# Tuning a minibinder against an IucA/IucC-like protein

The target is an aerobactin siderophore biosynthesis IucA/IucC-like C-terminal domain-containing protein from Planococcaceae, possibly shown as a single domain.

Target sequence: MALASQSVAVDREPVNPLSRDRESRIEELKRWSGSENSGVAISYFFRQYALFVSAQFHLLTYQNGYFECAGEDLTFNRIHNYGFNLLETHVPSAHFKNVETNERFSAFHYILHEQTAKLIDEFRSHVKISPLILWDNVLGSVIWFYANLEQRDPRRAAADLEWLMDAANWSPMRKSHLARLLGDASLGQAVSRPLRKTCCLYKELPQFDTCTFCPQPN

Starting 88-residue minibinder: MLKELLDDLEKNIGFLEEDVEELMKAIKSGKKEVNISFTSNLLDKVKKAFKKDPDFTEEEIYKRTKKAFSYLNLSETAGKKFVKSLFE

The site is broad. The binder's short strand pairs with the target strand carrying Thr89 and Val91, and its second helix covers target Leu59, Phe67 and Phe96. Its third and fifth helices meet the target loop bearing Tyr82 and Phe84, while its fourth leans against target Trp144.

Every structure and binding effect described here is computed, not measured. Substitutions are always in the binder, and each mutant is built from and compared with the reference, the best design so far.

## 1. Phe15Ile and Glu33Lys

Once Phe15Ile and Glu33Lys are introduced, the predicted interaction stays about the same. In a binder loop, the smaller Ile15 keeps target His58 but loses Ala55. On the strand, Lys33 retains target Val91, reaches Pro92 and hydrogen-bonds to Thr75. Loss and gain may cancel, and the starting design remains the reference.

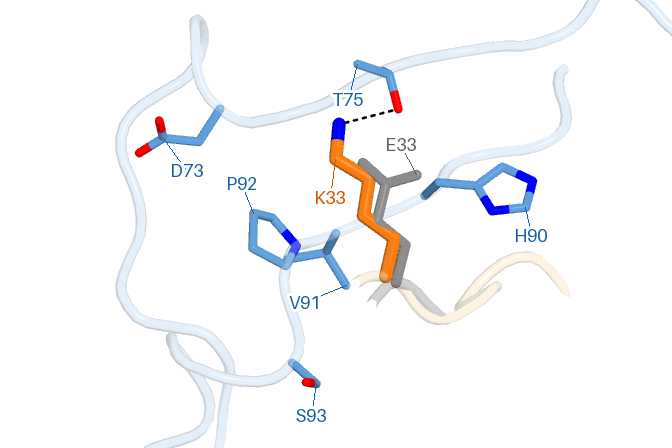
Glu33Lys near target Thr75, Val91 and Pro92, with the old side chain gray, the new one orange and target residues blue. Only one of the repeated predictions is pictured each time, with dashes for its possible hydrogen bonds; some don't hold up in repeat predictions, and the text doesn't count them.

## 2. Asn35Lys and Glu88Lys

The Asn35Lys and Glu88Lys pair is predicted to leave affinity essentially intact. Strand residue 35 still lies against target Glu88 and His90 but loses its hydrogen bond to the former. The binder's own loop residue 88 makes no lasting target contact in either form. Neither substitution is kept.

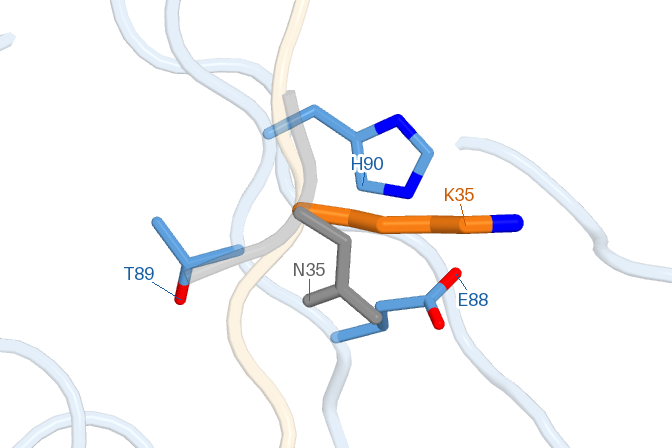
Asn35Lys beside target Glu88, Thr89 and His90.

## 3. Lys31Glu, Asp44Tyr and Ser75Thr

In the modelling, Lys31Glu, Asp44Tyr and Ser75Thr together appear neutral. Loop residue 31 holds target Ser93 through its backbone, so the bond survives charge reversal. In helix 3, residue 44 loses its hydrogen bond to target Tyr82, while the loop's Thr75 adds one to target Asp209 and touches Tyr202 and Cys211. The reference stands.

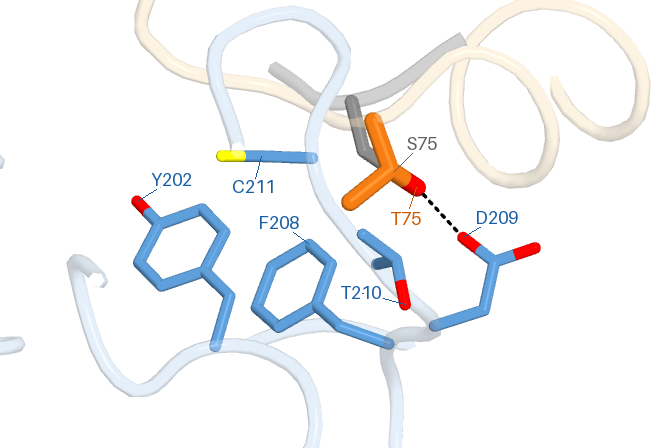
Ser75Thr near target Tyr202, Phe208, Asp209 and Cys211.

## 4. Asp44Gln and Lys67Arg

With Asp44Gln and Lys67Arg in place, the modelled interaction weakens, and both are dropped. Arg67 in helix 4 meets target Trp144 as lysine did, but Gln44 cannot hold the hydrogen bond to target Tyr82. The binder shifts, and its Ser37 releases the target's Thr89 backbone. Mutant 3 tolerated losing the Tyr82 bond, so that alone is an incomplete explanation.

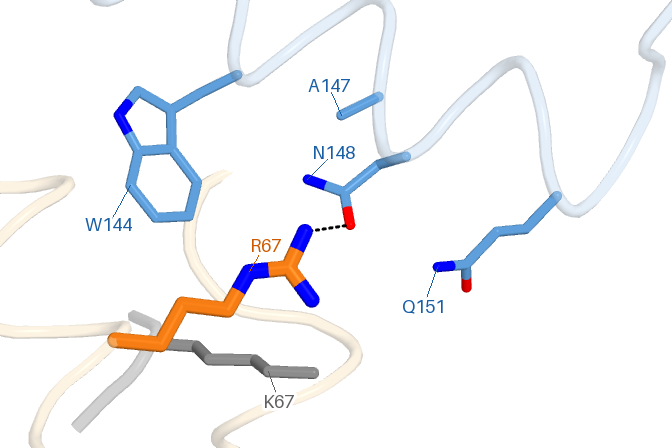
Lys67Arg near target Trp144, Ala147, Asn148 and Gln151.

## 5. Leu74Ile and Ser75Ile

The Leu74Ile and Ser75Ile substitutions are expected to have little effect on affinity. In this binder loop, Ile74 only grazes target Phe84, and Ile75 exchanges target Phe208 for a glancing touch on Arg47. The original contacts therefore seem dispensable here, but the reference is unchanged.

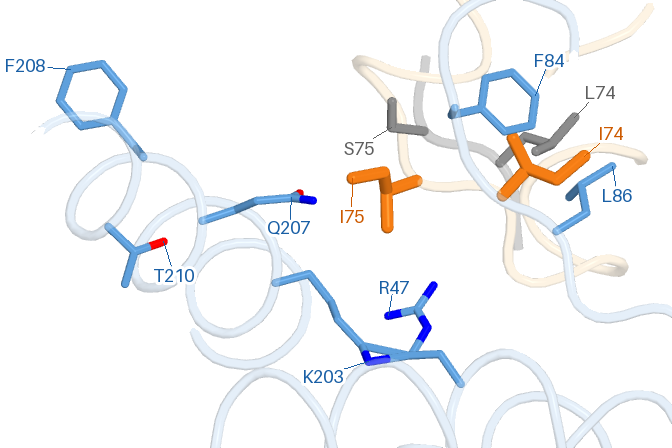
Leu74Ile and Ser75Ile near target Arg47, Phe84 and Phe208.

## 6. Ile13Leu, Thr77Ser and Ala78Gln

By the computation, Ile13Leu, Thr77Ser and Ala78Gln appear to boost binding, and this mutant becomes the reference. Loop residue Leu13 keeps target Trp144 and adds Asn148. In helix 5, Ser77 preserves the hydrogen bond to target Asp209. Gln78 sits against target Phe84 and Phe208, as alanine did, but its amide also bonds to the Gln207 backbone. Either the added packing or the new bond could contribute.

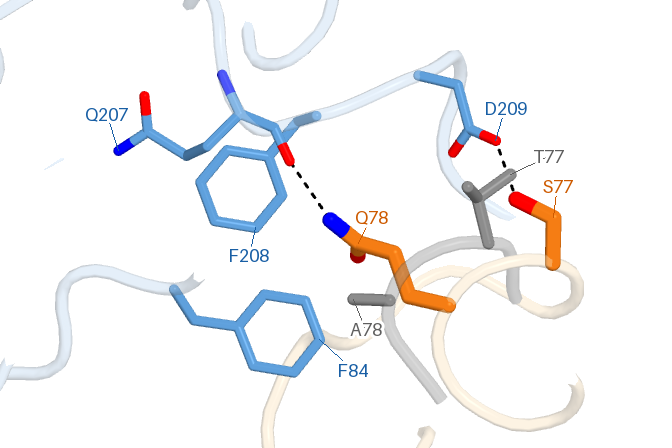
Ala78Gln and Thr77Ser near target Phe84, Gln207, Phe208 and Asp209.

## 7. Phe15Arg and Thr39Ile

After Phe15Arg and Thr39Ile are introduced, the predicted interaction persists much as before. Arg15 abandons the ring's contacts with target Ser54, Ala55 and His58, although binder Leu16 and Val20 now reach His58. In helix 3, the more hydrophobic Ile39 adds target Leu86 to Leu51, perhaps compensating. Neither is retained.

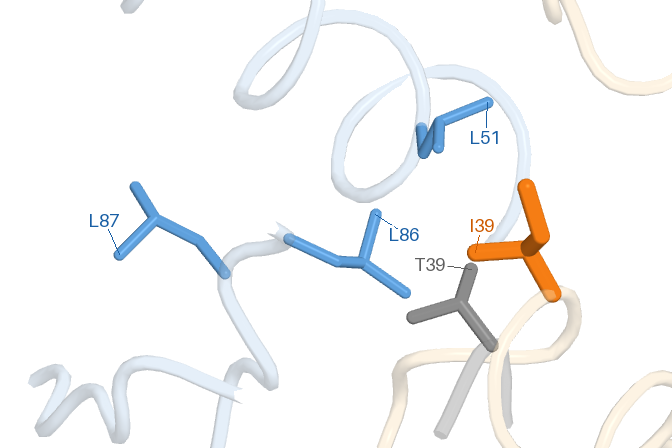
Thr39Ile near target Leu51, Leu86 and Leu87.

## 8. Leu43Ile and Phe82Trp

The Leu43Ile and Phe82Trp combination is predicted to preserve affinity without improving it. Ile43 in helix 3 keeps target Tyr82 and Phe84 and adds Asn81. Binder Trp82 in helix 5 spans both target rings, where phenylalanine met only Tyr82. Both remain hydrophobic, which probably suits this aromatic loop. The reference stays.

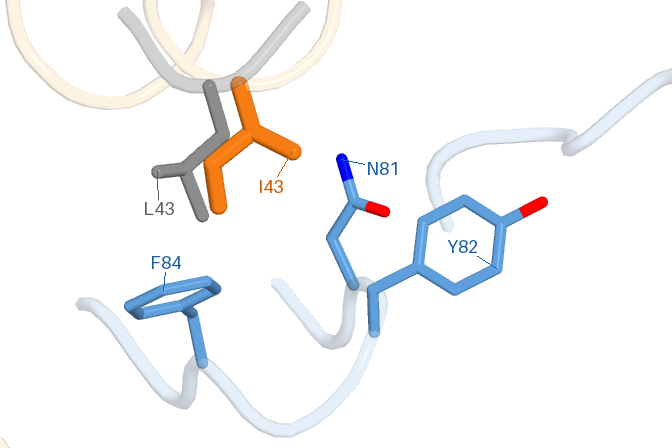
Leu43Ile against target Asn81, Tyr82 and Phe84.

## 9. Val20Phe and Lys32Glu

In the calculations, Val20Phe and Lys32Glu appear to strengthen binding, giving a new reference. In helix 2, valine touched target Gln63, whereas the larger ring lies across Ala55, His58 and Leu59. Loop residue 32 keeps its backbone bond to target Ser93, and binder Glu17 gains a salt bridge with target Arg152. Better coverage of the target helix is a plausible cause, though the ring is not tested alone.

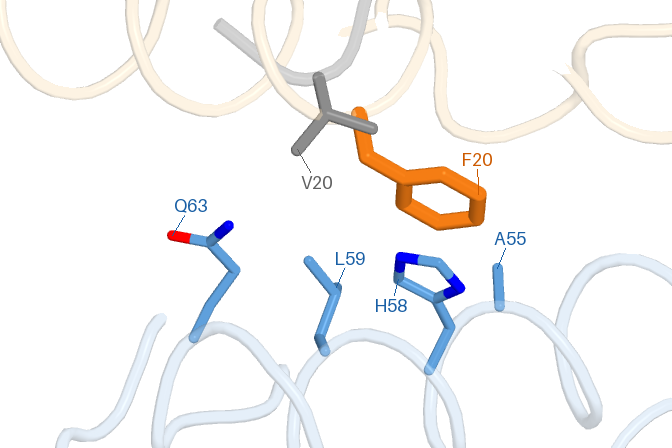
Val20Phe near target Ala55, His58, Leu59 and Gln63.

## 10. Phe15Asn and Leu43Phe

Once Phe15Asn and Leu43Phe are made, the computed interaction weakens, so both are discarded. Polar Asn15 loses target His58 and Asn148, and neighbouring Leu13 loses target Ala147 and Asn148. Phe43 meets the same target rings as leucine. A loosened binder loop may be responsible, but arginine was tolerated at 15, so the extra bulk at 43 is also suspect.

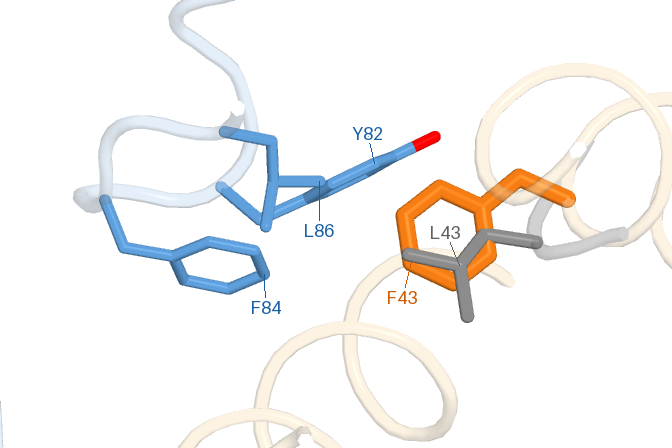
Leu43Phe near target Tyr82, Phe84 and Leu86.

## 11. Asn35Tyr and Phe82Tyr

The Asn35Tyr and Phe82Tyr pair is predicted to compromise affinity severely and is rejected. Both tyrosines keep their predecessors' partners: target Glu88 and His90 for residue 35, and target Tyr82 for residue 82. Yet the binder shifts, and its Ile36 and Ser37 lose contacts with target Thr89, suggesting strain beside the paired strands.

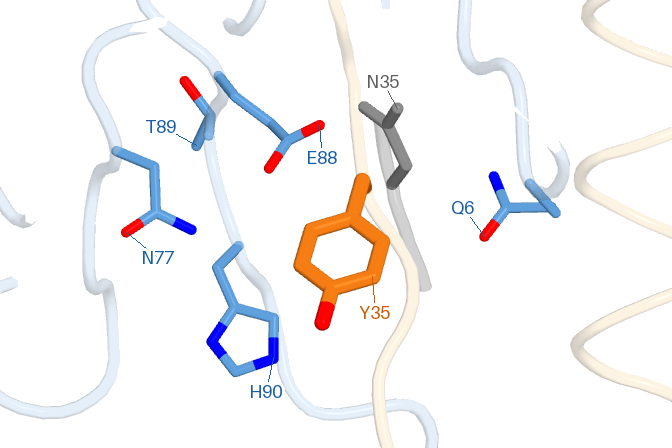
Asn35Tyr near target Glu88, Thr89 and His90.

## 12. Lys47Ser and Lys81Phe

As modelled, Lys47Ser and Lys81Phe appear neutral for binding. Ser47 in helix 3 still touches target Tyr82, and Phe81 in helix 5 replaces the lysine's fleeting contacts with a firmer one on target Gly83. Neither lysine seems essential, but the reference keeps both.

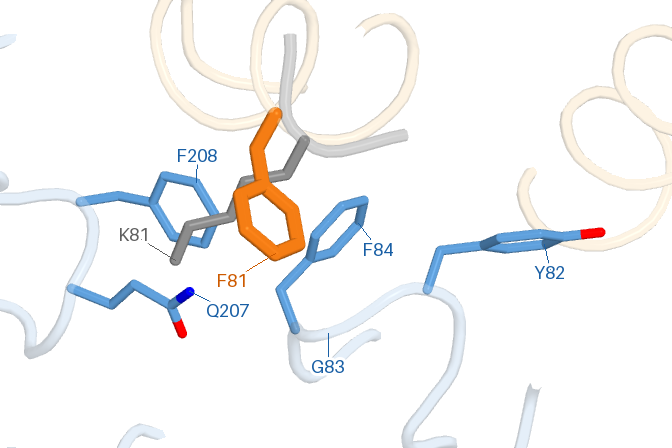
Lys81Phe near target Tyr82, Gly83 and Phe84.

## 13. Asn35Tyr and Ser70Ile

When Asn35Tyr and Ser70Ile are introduced, the predicted interaction weakens, and the reference holds. Tyr35 adds target Arg12, while Ile70 in helix 4 presses on target Trp144, Thr212 and Phe213, which serine only brushed. However, the binder moves, and its Ile36 loses target Phe67. Both Tyr35 mutants shift and decline, implicating that ring without isolating it.

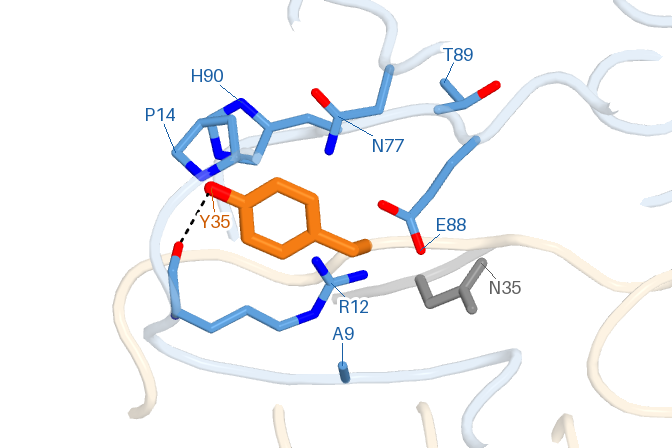
Asn35Tyr near target Arg12, Glu88 and His90.

## 14. Val34Leu and Phe82Ala

The Val34Leu and Phe82Ala substitutions are expected to cut affinity sharply and are not kept. Strand residue Leu34 retains target Phe67 and the backbone bond to Val91, and adds Ser93. Ala82 is too short to reach target Tyr82. Losing that aromatic contact is the more obvious explanation, though leucine might also crowd the strand.

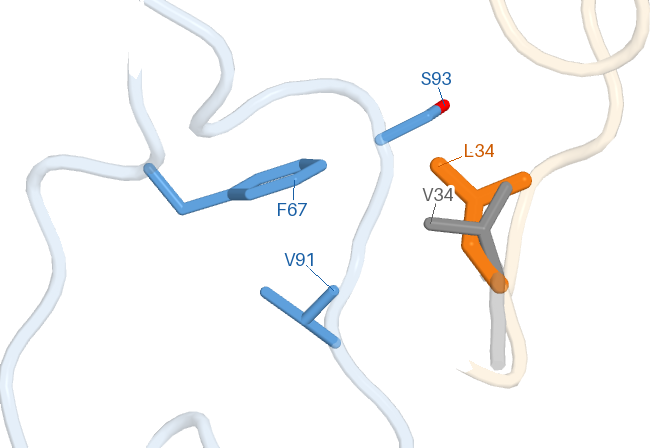
Val34Leu near target Phe67, Val91 and Ser93.

## 15. Thr65Leu and Glu88Lys

According to the prediction, Thr65Leu and Glu88Lys appear to improve binding, and the mutant becomes the reference. Neither position, in helix 4 and the terminal loop respectively, contacts the target steadily before or after. Elsewhere, binder Leu13 gains target Gln151 and binder Ser40 bonds to target Glu88, while other contacts disappear. The contacts offer no direct explanation, although leucine might stabilise its helix.

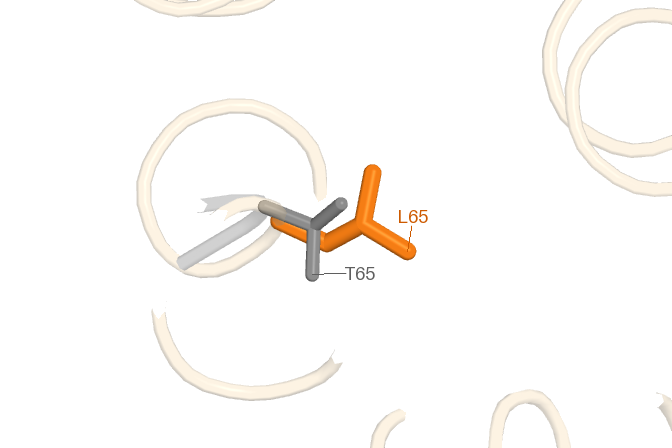
Thr65Leu, with no target residue close enough to be drawn.

## 16. Met24Leu and Gln78Ala

Once Met24Leu and Gln78Ala are introduced, the modelled interaction weakens greatly, and both are rejected. Leu24 in helix 2 keeps target Gln63 and Phe96. Ala78 still touches target Phe84 and Phe208 but cannot make the glutamine's hydrogen bond, which in this reference goes to target Tyr44. Together with mutant 6, this suggests the amide matters, though neither mutant isolates it.

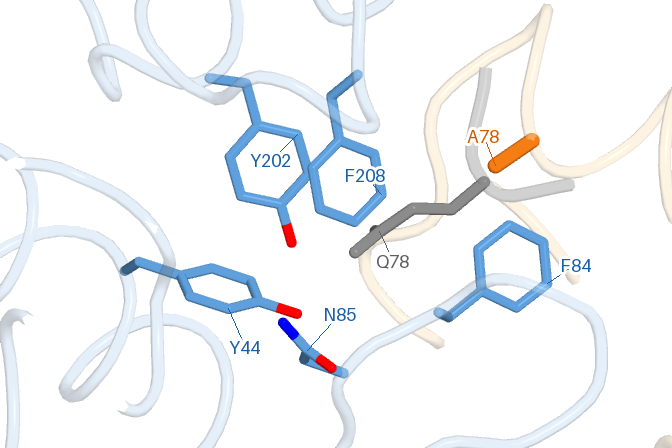
Gln78Ala near target Tyr44, Phe84 and Phe208.

## The resulting design

The best design is mutant 15, carrying Ile13Leu, Val20Phe, Lys32Glu, Thr65Leu, Thr77Ser, Ala78Gln and Glu88Lys. It is predicted to bind far better than the start, with a confidently modelled interface.

Final sequence: MLKELLDDLEKNLGFLEEDFEELMKAIKSGKEEVNISFTSNLLDKVKKAFKKDPDFTEEEIYKRLKKAFSYLNLSESQGKKFVKSLFK

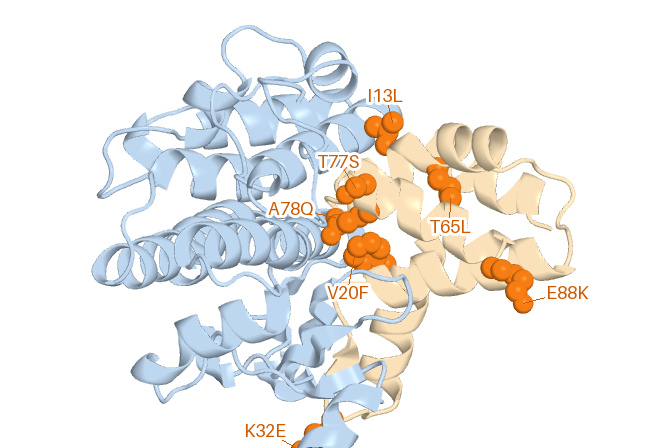
The final complex, with the target pale blue, the binder pale orange and side chains that differ from the start as orange spheres.

## What this target wants

The predictions favor a binder whose residues 32, 34 and 36 pair through their backbones with target Ser93, Val91 and Thr89. Hydrophobic side chains flank this pairing, with binder Ile27, Val34 and Ile36 around target Phe67. They also favor an aromatic ring at binder position 20 across target Ala55, His58 and Leu59, and leucine at 13 against target Trp144.

At the target's Tyr82 and Phe84 loop, the preferred binder residues are leucine or isoleucine at 43, phenylalanine or tryptophan at 82, and glutamine at 78, which can both pack and hydrogen-bond. The final model adds polar links from binder Glu17 to target Arg152 and from binder Asn73 to target Arg47.

The computed results argue most against tyrosine at 35 and alanine at 78 or 82. They also caution against tyrosine at 82 and extra bulk that accompanies a shift of the whole binder. Each warning rests on combined substitutions, so it marks a likely risk rather than a proven cause.